Engineer: A tryptophan stands out at this largely helical site on SufE, an Fe-S metabolism protein from Pseudomonadota. The binder is a nanobody, numbered sequentially along its chain rather than by an antibody scheme.

Target: MTEMDNQEEIIETFDLFDDWLQKYQYIIDLGKELPELDKKYKVDKNLLAGCQSQVWLIHEYKDGLLHFYANSDAAIVSGLIALVMTIYSGQTPQYIVETEPDFIELIGLSSHLSQTRSNGLNAMIEKIQSIAQVHLD

Starting nanobody: QVQLVESGGGLVQPGGSLRLSCAASRSFDNVELSGWYRQAPGKERESVASHFDLHETKYADSVKGRFTISRDNAKNTVYLQMNSLKPEDTAVYYCTTLFDSEIEFSWGQGTQVTVSS

The predicted pose of the binder on its target:
């Protein structure tokens, strides 16, 4: 049985939009659905390095799966978080380290995000994958 | 609440040029995206040009090479330089912005551009 990968679903969804403002609005709309992180976790030790906007990231390892929770003070960043969570949260550490973020290039984010946002997105994925690697070692 | 005021529209002959301006009521220091949309009578609104952070820009295929979007952060203003205008460019042009803390785009009231002999 073949199931479509969450990253493949994201890529297919973005092919439905003809225009970058529509794609940006969709990303922002995804961020509206992002669960609010308990304020006790919005502390400096949870801040993601390399992001100009504040991004708090925590994780929980349970029953062989890594769950990630994150929030940001910027709307587009919250949407980018939602995309990343769709792909990487609730997955095995092995899946996370092996899954390259192909969607960034394929939906055009790499050429249409500001340098600051691109650096932050890459930093978030690298952090998630480094956390997963710890659970493989 | 951000207010956007477009100006620079008008009547111009084919092959002519216009420069549209969009003045924002606040600083662009935290702007994520600025852009121009247009809507011709009886047609759906369409994207024309987008200015992302720094120097990144994107254009509709129909205006590439003729239109240039730019931003002057000191003046809180986004511009659209429109060259080699064609009758099919006739539309109401709307400015839009998205600030990094906002979840909805802000829109101006529009400025009319008419390209006619």
């Amino acid at each position: 049985m073949t199931e479509m990968d969450n990253q493949e679903e994201i890529i297919e969804t973005f092919d439905l939009f003809d225009d970058w403002l529509q794609k940006y609005q969709y990303i922002i709309d995804l961020g509206k659905e992002l669960p609010e992180l308990d304020k006790k976790y919005k502390v400096d030790k949870n801040l993601l390095a390399g992001c100009q906007s504040q991004v708090w990231l925590i994780h929980e390892y349970k029953d062989g799966l890594l769950h990630f929770y994150a929030n940001s003070d910027a709307a587009i960043v919250s949407g980018l978080i939602a995309l990343v969570m769709t792909i990487y949260s609730g997955q095995t550490p092995q899946y996370i380290v092996e899954t390259e973020p192909d969607f960034i290039e394929l939906i055009g984010l790499s050429s249409h995000l500001s340098q600051t946002r691109s650096n932050g997105l890459n930093a978030m994925i690298e952090k998630i994958q480094s956390i997963a690697q710890v659970h493989l070692d | 609440q951000v207010q956007l005021v477009e100006s620079g529209g008008g009547l111009v002959q084919p092959g002519g040029s216009l420069r549209l301006s969009c003045a924002a009521s606040r600083s662009f220091d935290n702007v994520e995206l600025s852009g121009w949309y247009r809507q011709a009578p009886g047609k759906e609104r369409e994207s024309v040009a987008s200015h992302f952070d720094l120097h990144e820009t994107k254009y509709a295929d129909s205006v590439k090479g003729r239109f240039t979007i730019s931003r002057d952060n000191a003046k809180n203003t986004v511009y659209l330089q429109m060259n080699s205008l064609k009758p099919e460019d006739t539309a109401v042009y709307y400015c839009t912005t998205l600030f990094d803390s906002e979840i909805e785009f802000s829109w101006g009231q529009g400025t009319q551009v008419t390209v006619s002999s």

How do they meet?

Analyst: Every structure and binding effect here is a prediction, and nothing is measured. That tryptophan, W20, forms a hydrophobic patch with the target's L21, Y24 and I28, covered by the binder's L33, F52, L98, I103 and F105. The binder's E32 and D100 form salt bridges with target R117, and its framework Y37 hydrogen-bonds to target D19. CDR2 lies along the target's S111 to S114 stretch.

Engineer: Each variant is compared with the incumbent, the best design so far. What does E56A do in CDR2?

Analyst: Computed binding goes up, and this becomes the incumbent. The glutamate only grazes the target from S111 to S114, and alanine still brushes S111 and L113. Meanwhile, binder D53 gains a hydrogen bond to the backbone of target Q115. Removing a charge that has no partner may let the loop settle closer.

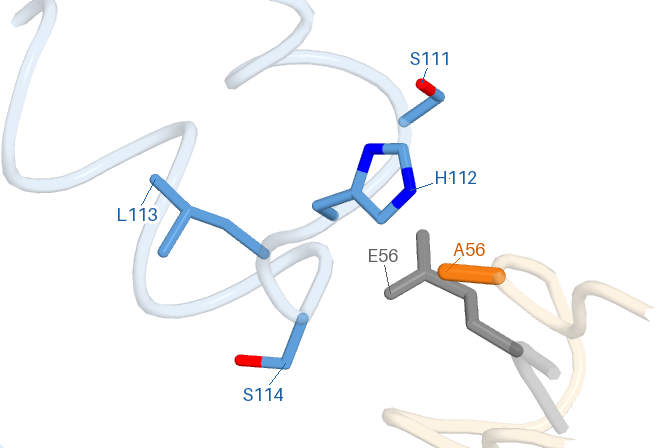
E56A beside target S111, H112, L113 and S114, with the old side chain gray, the new one orange and target residues blue. Throughout, dashed lines are the polar contacts of just the one model drawn; the description keeps to bonds found in a majority of the models.

Engineer: What about F52N/F105L, in CDR2 and CDR3?

Analyst: Computed binding goes down sharply. In the incumbent, F52 rests against the target's Y24 and H112, and F105 against L21 and Y24. The variant cannot be placed reliably, so it has no new contacts to read. Losing both rings around Y24 is a plausible cause, but their shares cannot be separated.

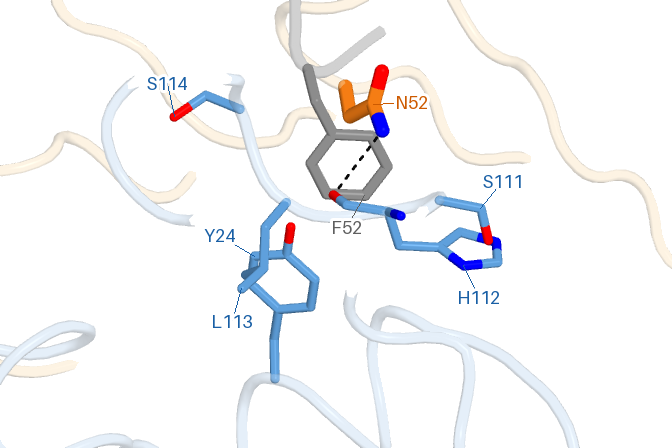
F52N near target Y24, H112 and S114.

Engineer: And E102L, in CDR3?

Analyst: It sends computed binding far down, and the model finds no dependable arrangement for the complex. E102 has only a glancing contact with target A75, so the contacts don't explain this. The glutamate might matter to the loop's shape or its exposure to water.

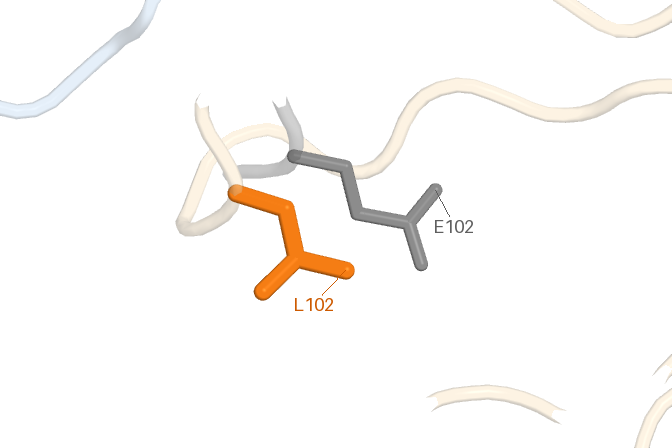
The E102L substitution on the binder.

Engineer: How does L33M/L54S fare, in CDR1 and CDR2?

Analyst: Computed binding goes up, and both substitutions are kept. Neither leucine holds a consistent target contact in the incumbent. M33 now nestles among the target's W20, L21 and Y24, where a long, flexible, nonpolar side chain seems well suited. S54 lies against target H112 and hydrogen-bonds to the backbone of S111 and H112, as a small hydroxyl side chain readily can. Binder F52 also picks up W20, while D53 loses its bond to Q115. Either substitution, or both, could account for the gain.

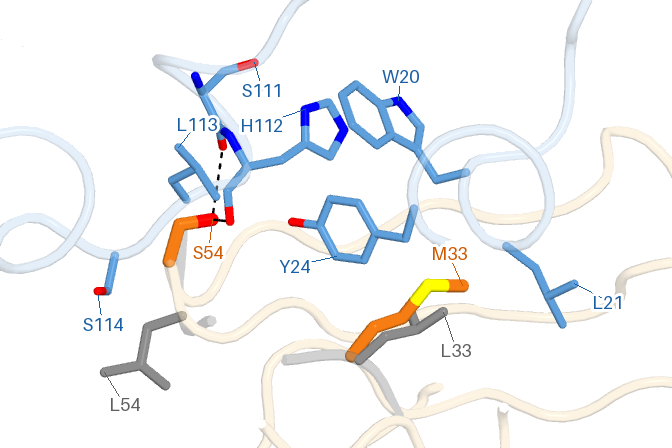
L33M and L54S near target W20, L21, Y24, S111 and H112, with the old binder laid onto the new pose.

Engineer: What happens with F52M/E104S?

Analyst: Down goes computed binding, so the incumbent stays. Methionine at 52 keeps the target's W20 and H112 but misses Y24, and binder M33 loses Y24 too. In CDR3, position 104 skims target Q25 with either side chain. That suggests a flat ring fills this aromatic corner better than methionine, although E104S may contribute.

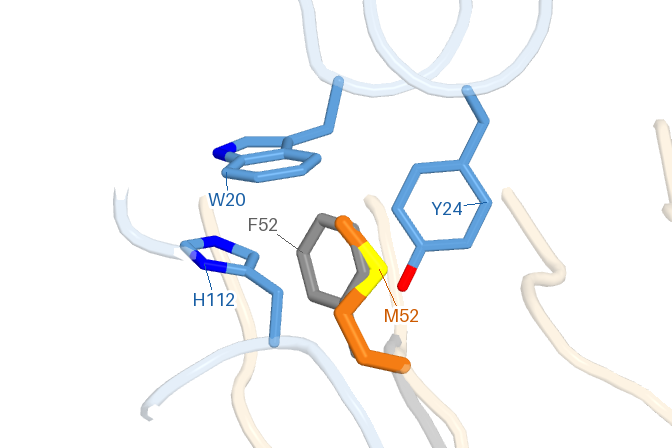
F52M among target W20, Y24 and H112.

Engineer: And D53N/E104Y?

Analyst: Computed binding holds about level, and neither is carried forward. N53 sits against target S114, which the aspartate only brushes, along with H112. Y104 reaches toward target K32 as well as Q25, but meets both lightly. Neither makes a new hydrogen bond, and the pair apparently adds little.

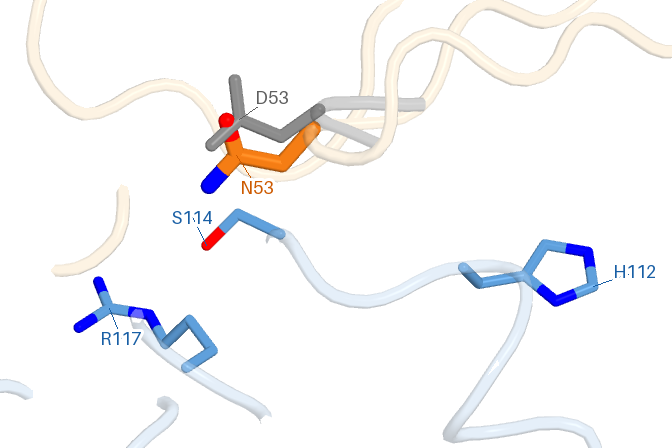
D53N near target H112, S114 and R117.

Engineer: Where does F52L/E104D land?

Analyst: Computed binding goes a long way down, and the binder's position becomes uncertain. The variant gives up the ring that spans the target's W20, Y24 and H112, and shortens a glutamate that hardly reaches Q25. I suspect the ring, since every replacement of F52 accompanies a decline, though each comes with another substitution.

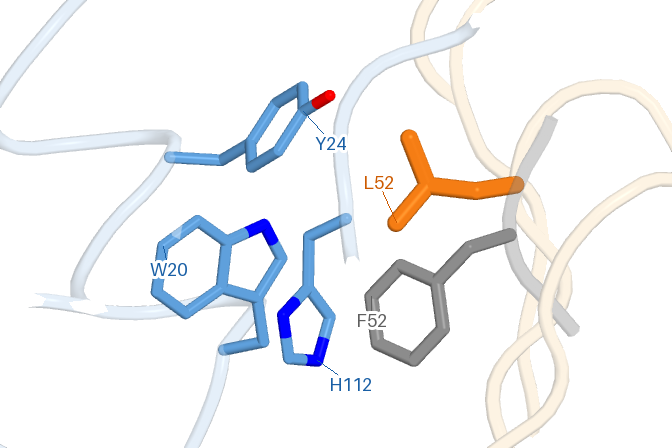
F52L beside target W20, Y24 and H112.

Engineer: What does K58N do, farther along CDR2?

Analyst: It leaves computed binding essentially unchanged, so K58 stays. The lysine makes faint contact with the target's D18 and W20, whereas asparagine hydrogen-bonds to H112. A bond at the rim may simply replace one to water, with little net benefit.

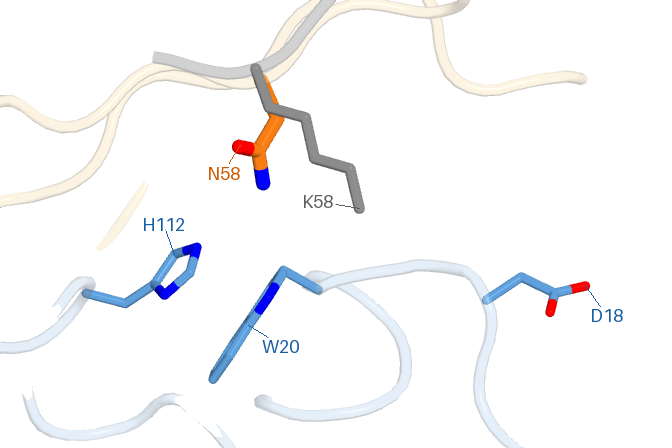
K58N near target D18, W20 and H112.

Engineer: S54T adds just a methyl group. What follows?

Analyst: Computed binding goes down, and serine is retained. Threonine still leans on target H112, but the hydrogen bonds to the backbone of S111 and H112 disappear. Its branch probably keeps the hydroxyl from taking the position serine finds, so having the same polar group is not enough.

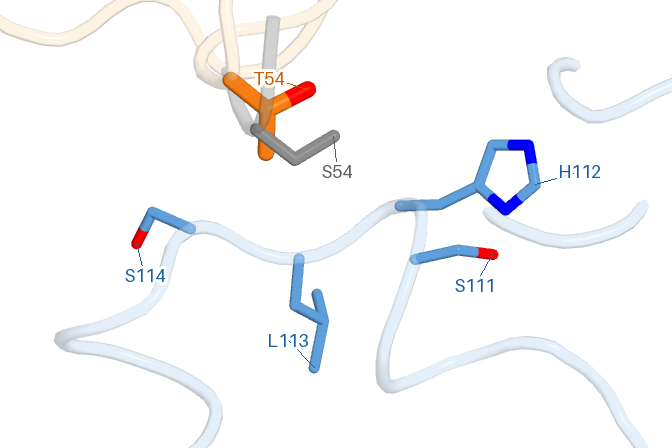
S54T alongside target S111, H112, L113 and S114.

Engineer: And D53S, next door?

Analyst: With this one, computed binding goes up, giving a new incumbent. The aspartate only grazes the target's H112 and S114, while serine hydrogen-bonds to the S114 backbone. Elsewhere, binder D100 gains a backbone-to-backbone bond with target I76, and binder E32 loses contact with Y24. Since the variant containing asparagine here makes no headway, serine's small size and hydroxyl probably matter more than the removal of charge.

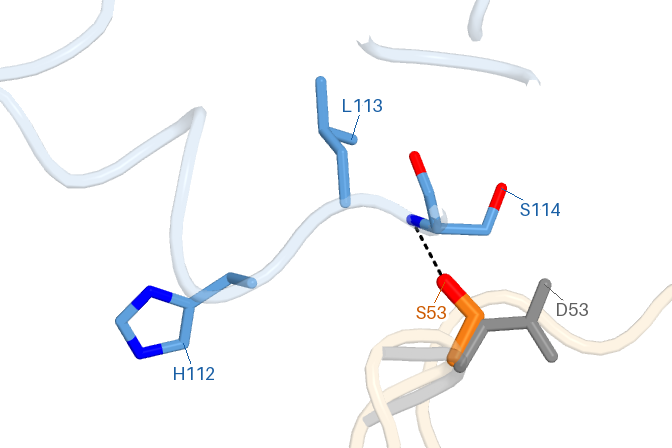
D53S next to target H112, L113 and S114.

Engineer: What does F105N do?

Analyst: Computed binding goes down steeply, with no trustworthy model of the complex. Phenylalanine covers the target's L21 and Y24, a greasy surface that a short polar amide is poorly equipped to bury. This substitution comes alone, so it shows that F105 matters to the prediction in its own right.

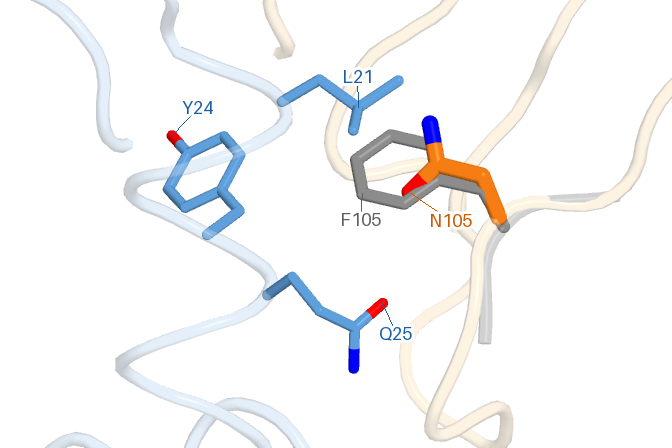
F105N near target L21, Y24 and Q25, with the variant laid onto the earlier design's pose.

Engineer: How about S34M/S101R, in CDR1 and CDR3?

Analyst: The pair takes computed binding up and joins the incumbent. S101 only skims target A75, but arginine extends along the target's D73 and A74 and forms a salt bridge with D73. Binder D100 also gains contact with A74. Position 34 has no lasting target contact before or after. The new charge pair is the likelier explanation, though M34 could help from within the nanobody.

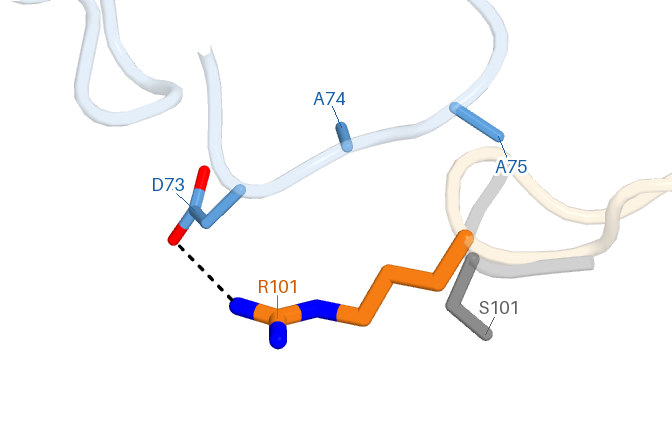
S101R beside target D73, A74 and A75.

Engineer: And its neighbour, with D100T?

Analyst: Computed binding goes down, so D100 remains. Threonine preserves the contact with target A74 and the backbone bonds to A75 and I76. However, the salt bridge with target R117 becomes an ordinary hydrogen bond. With the rest intact, the negative charge looks like what is missed.

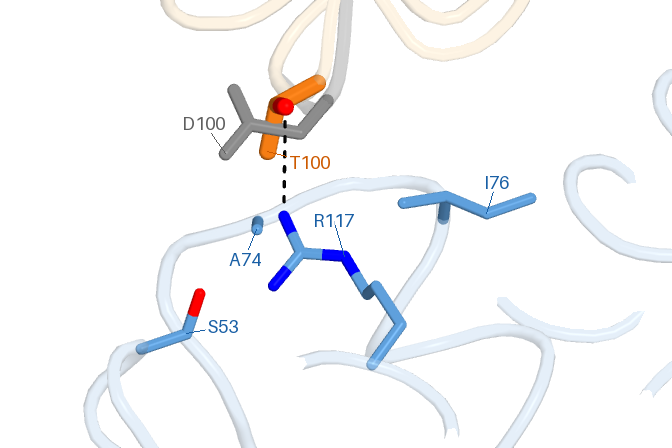
D100T near target A74, I76 and R117.

Engineer: What comes of L98F, at the base of CDR3?

Analyst: Computed binding goes down by a wide margin, and it is not adopted. Leucine fits against the target's Y24 and I28. Phenylalanine keeps I28 and reaches I76, but loses Y24. The larger, rigid ring may not fit the same space, although the contacts alone don't explain so big a drop.

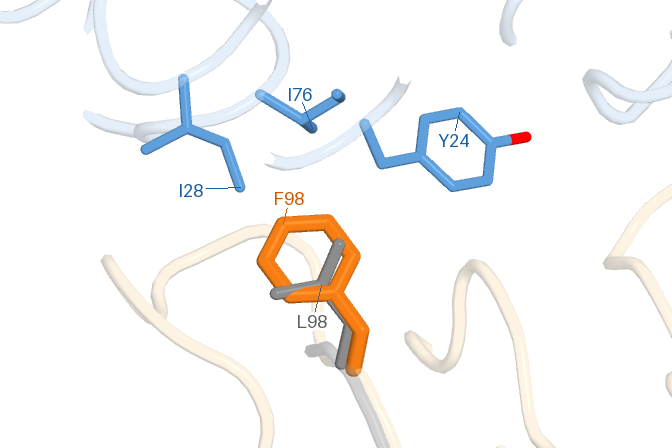
L98F among target Y24, I28 and I76.

Engineer: What about S53D/A56R, back in CDR2?

Analyst: Computed binding goes down, and the incumbent stands. D53 still rests on target S114 but lacks serine's bond to its backbone. Where alanine scarcely meets target S111, R56 hydrogen-bonds to it and lies against S111 and H112. Because S53D undoes a substitution that helps alone, it probably contributes to the loss. Arginine's own effect is unresolved, but its added contacts do not rescue the pair.

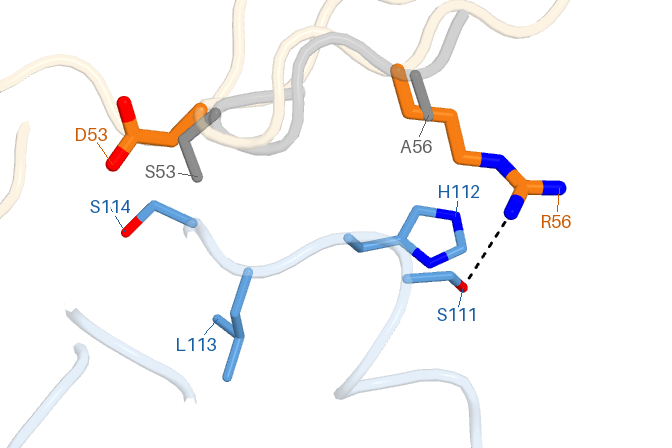
S53D and A56R along target S111, H112, L113 and S114.

Engineer: Which design is best overall?

Analyst: The one carrying L33M/S34M/D53S/L54S/E56A/S101R. Its computed binding is far up on the start, and its interface is predicted with confidence.

Final nanobody: QVQLVESGGGLVQPGGSLRLSCAASRSFDNVEMMGWYRQAPGKERESVASHFSSHATKYADSVKGRFTISRDNAKNTVYLQMNSLKPEDTAVYYCTTLFDREIEFSWGQGTQVTVSS

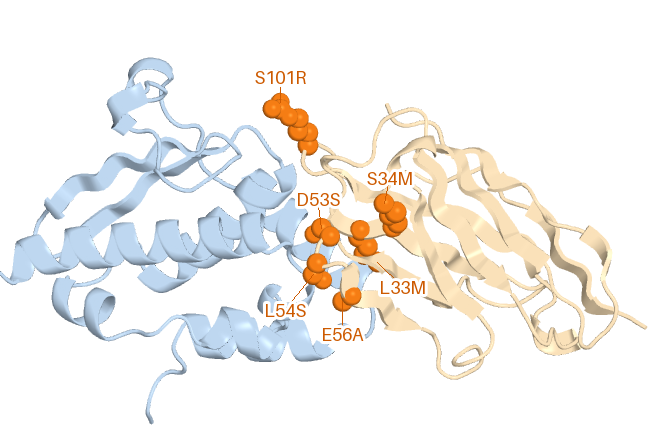
The whole final complex, with the target pale blue, the binder pale orange and side chains that differ from the start as orange spheres.

Engineer: So what does this target want from a binder?

Analyst: The predictions favor closely fitted nonpolar cover for the target's W20, L21, Y24 and I28. The binder supplies phenylalanines at 52 and 105, methionine at 33 and leucine at 98. Its I103, Y37 and W107 complete that cover, though no variant probes them.

Along the target's S111 to S114 backbone, the predictions favor serines at binder positions 53 and 54, with alanine over glutamate at 56. For charge pairing, they favor aspartate at 100, joining binder E32 opposite target R117, and probably arginine at 101 opposite target D73.

They argue against giving up either phenylalanine, putting a ring at 98, branching at 54, removing the charge at 100 or placing leucine at 102. Extra contacts at the rim, as with N58, bring no evident predicted gain.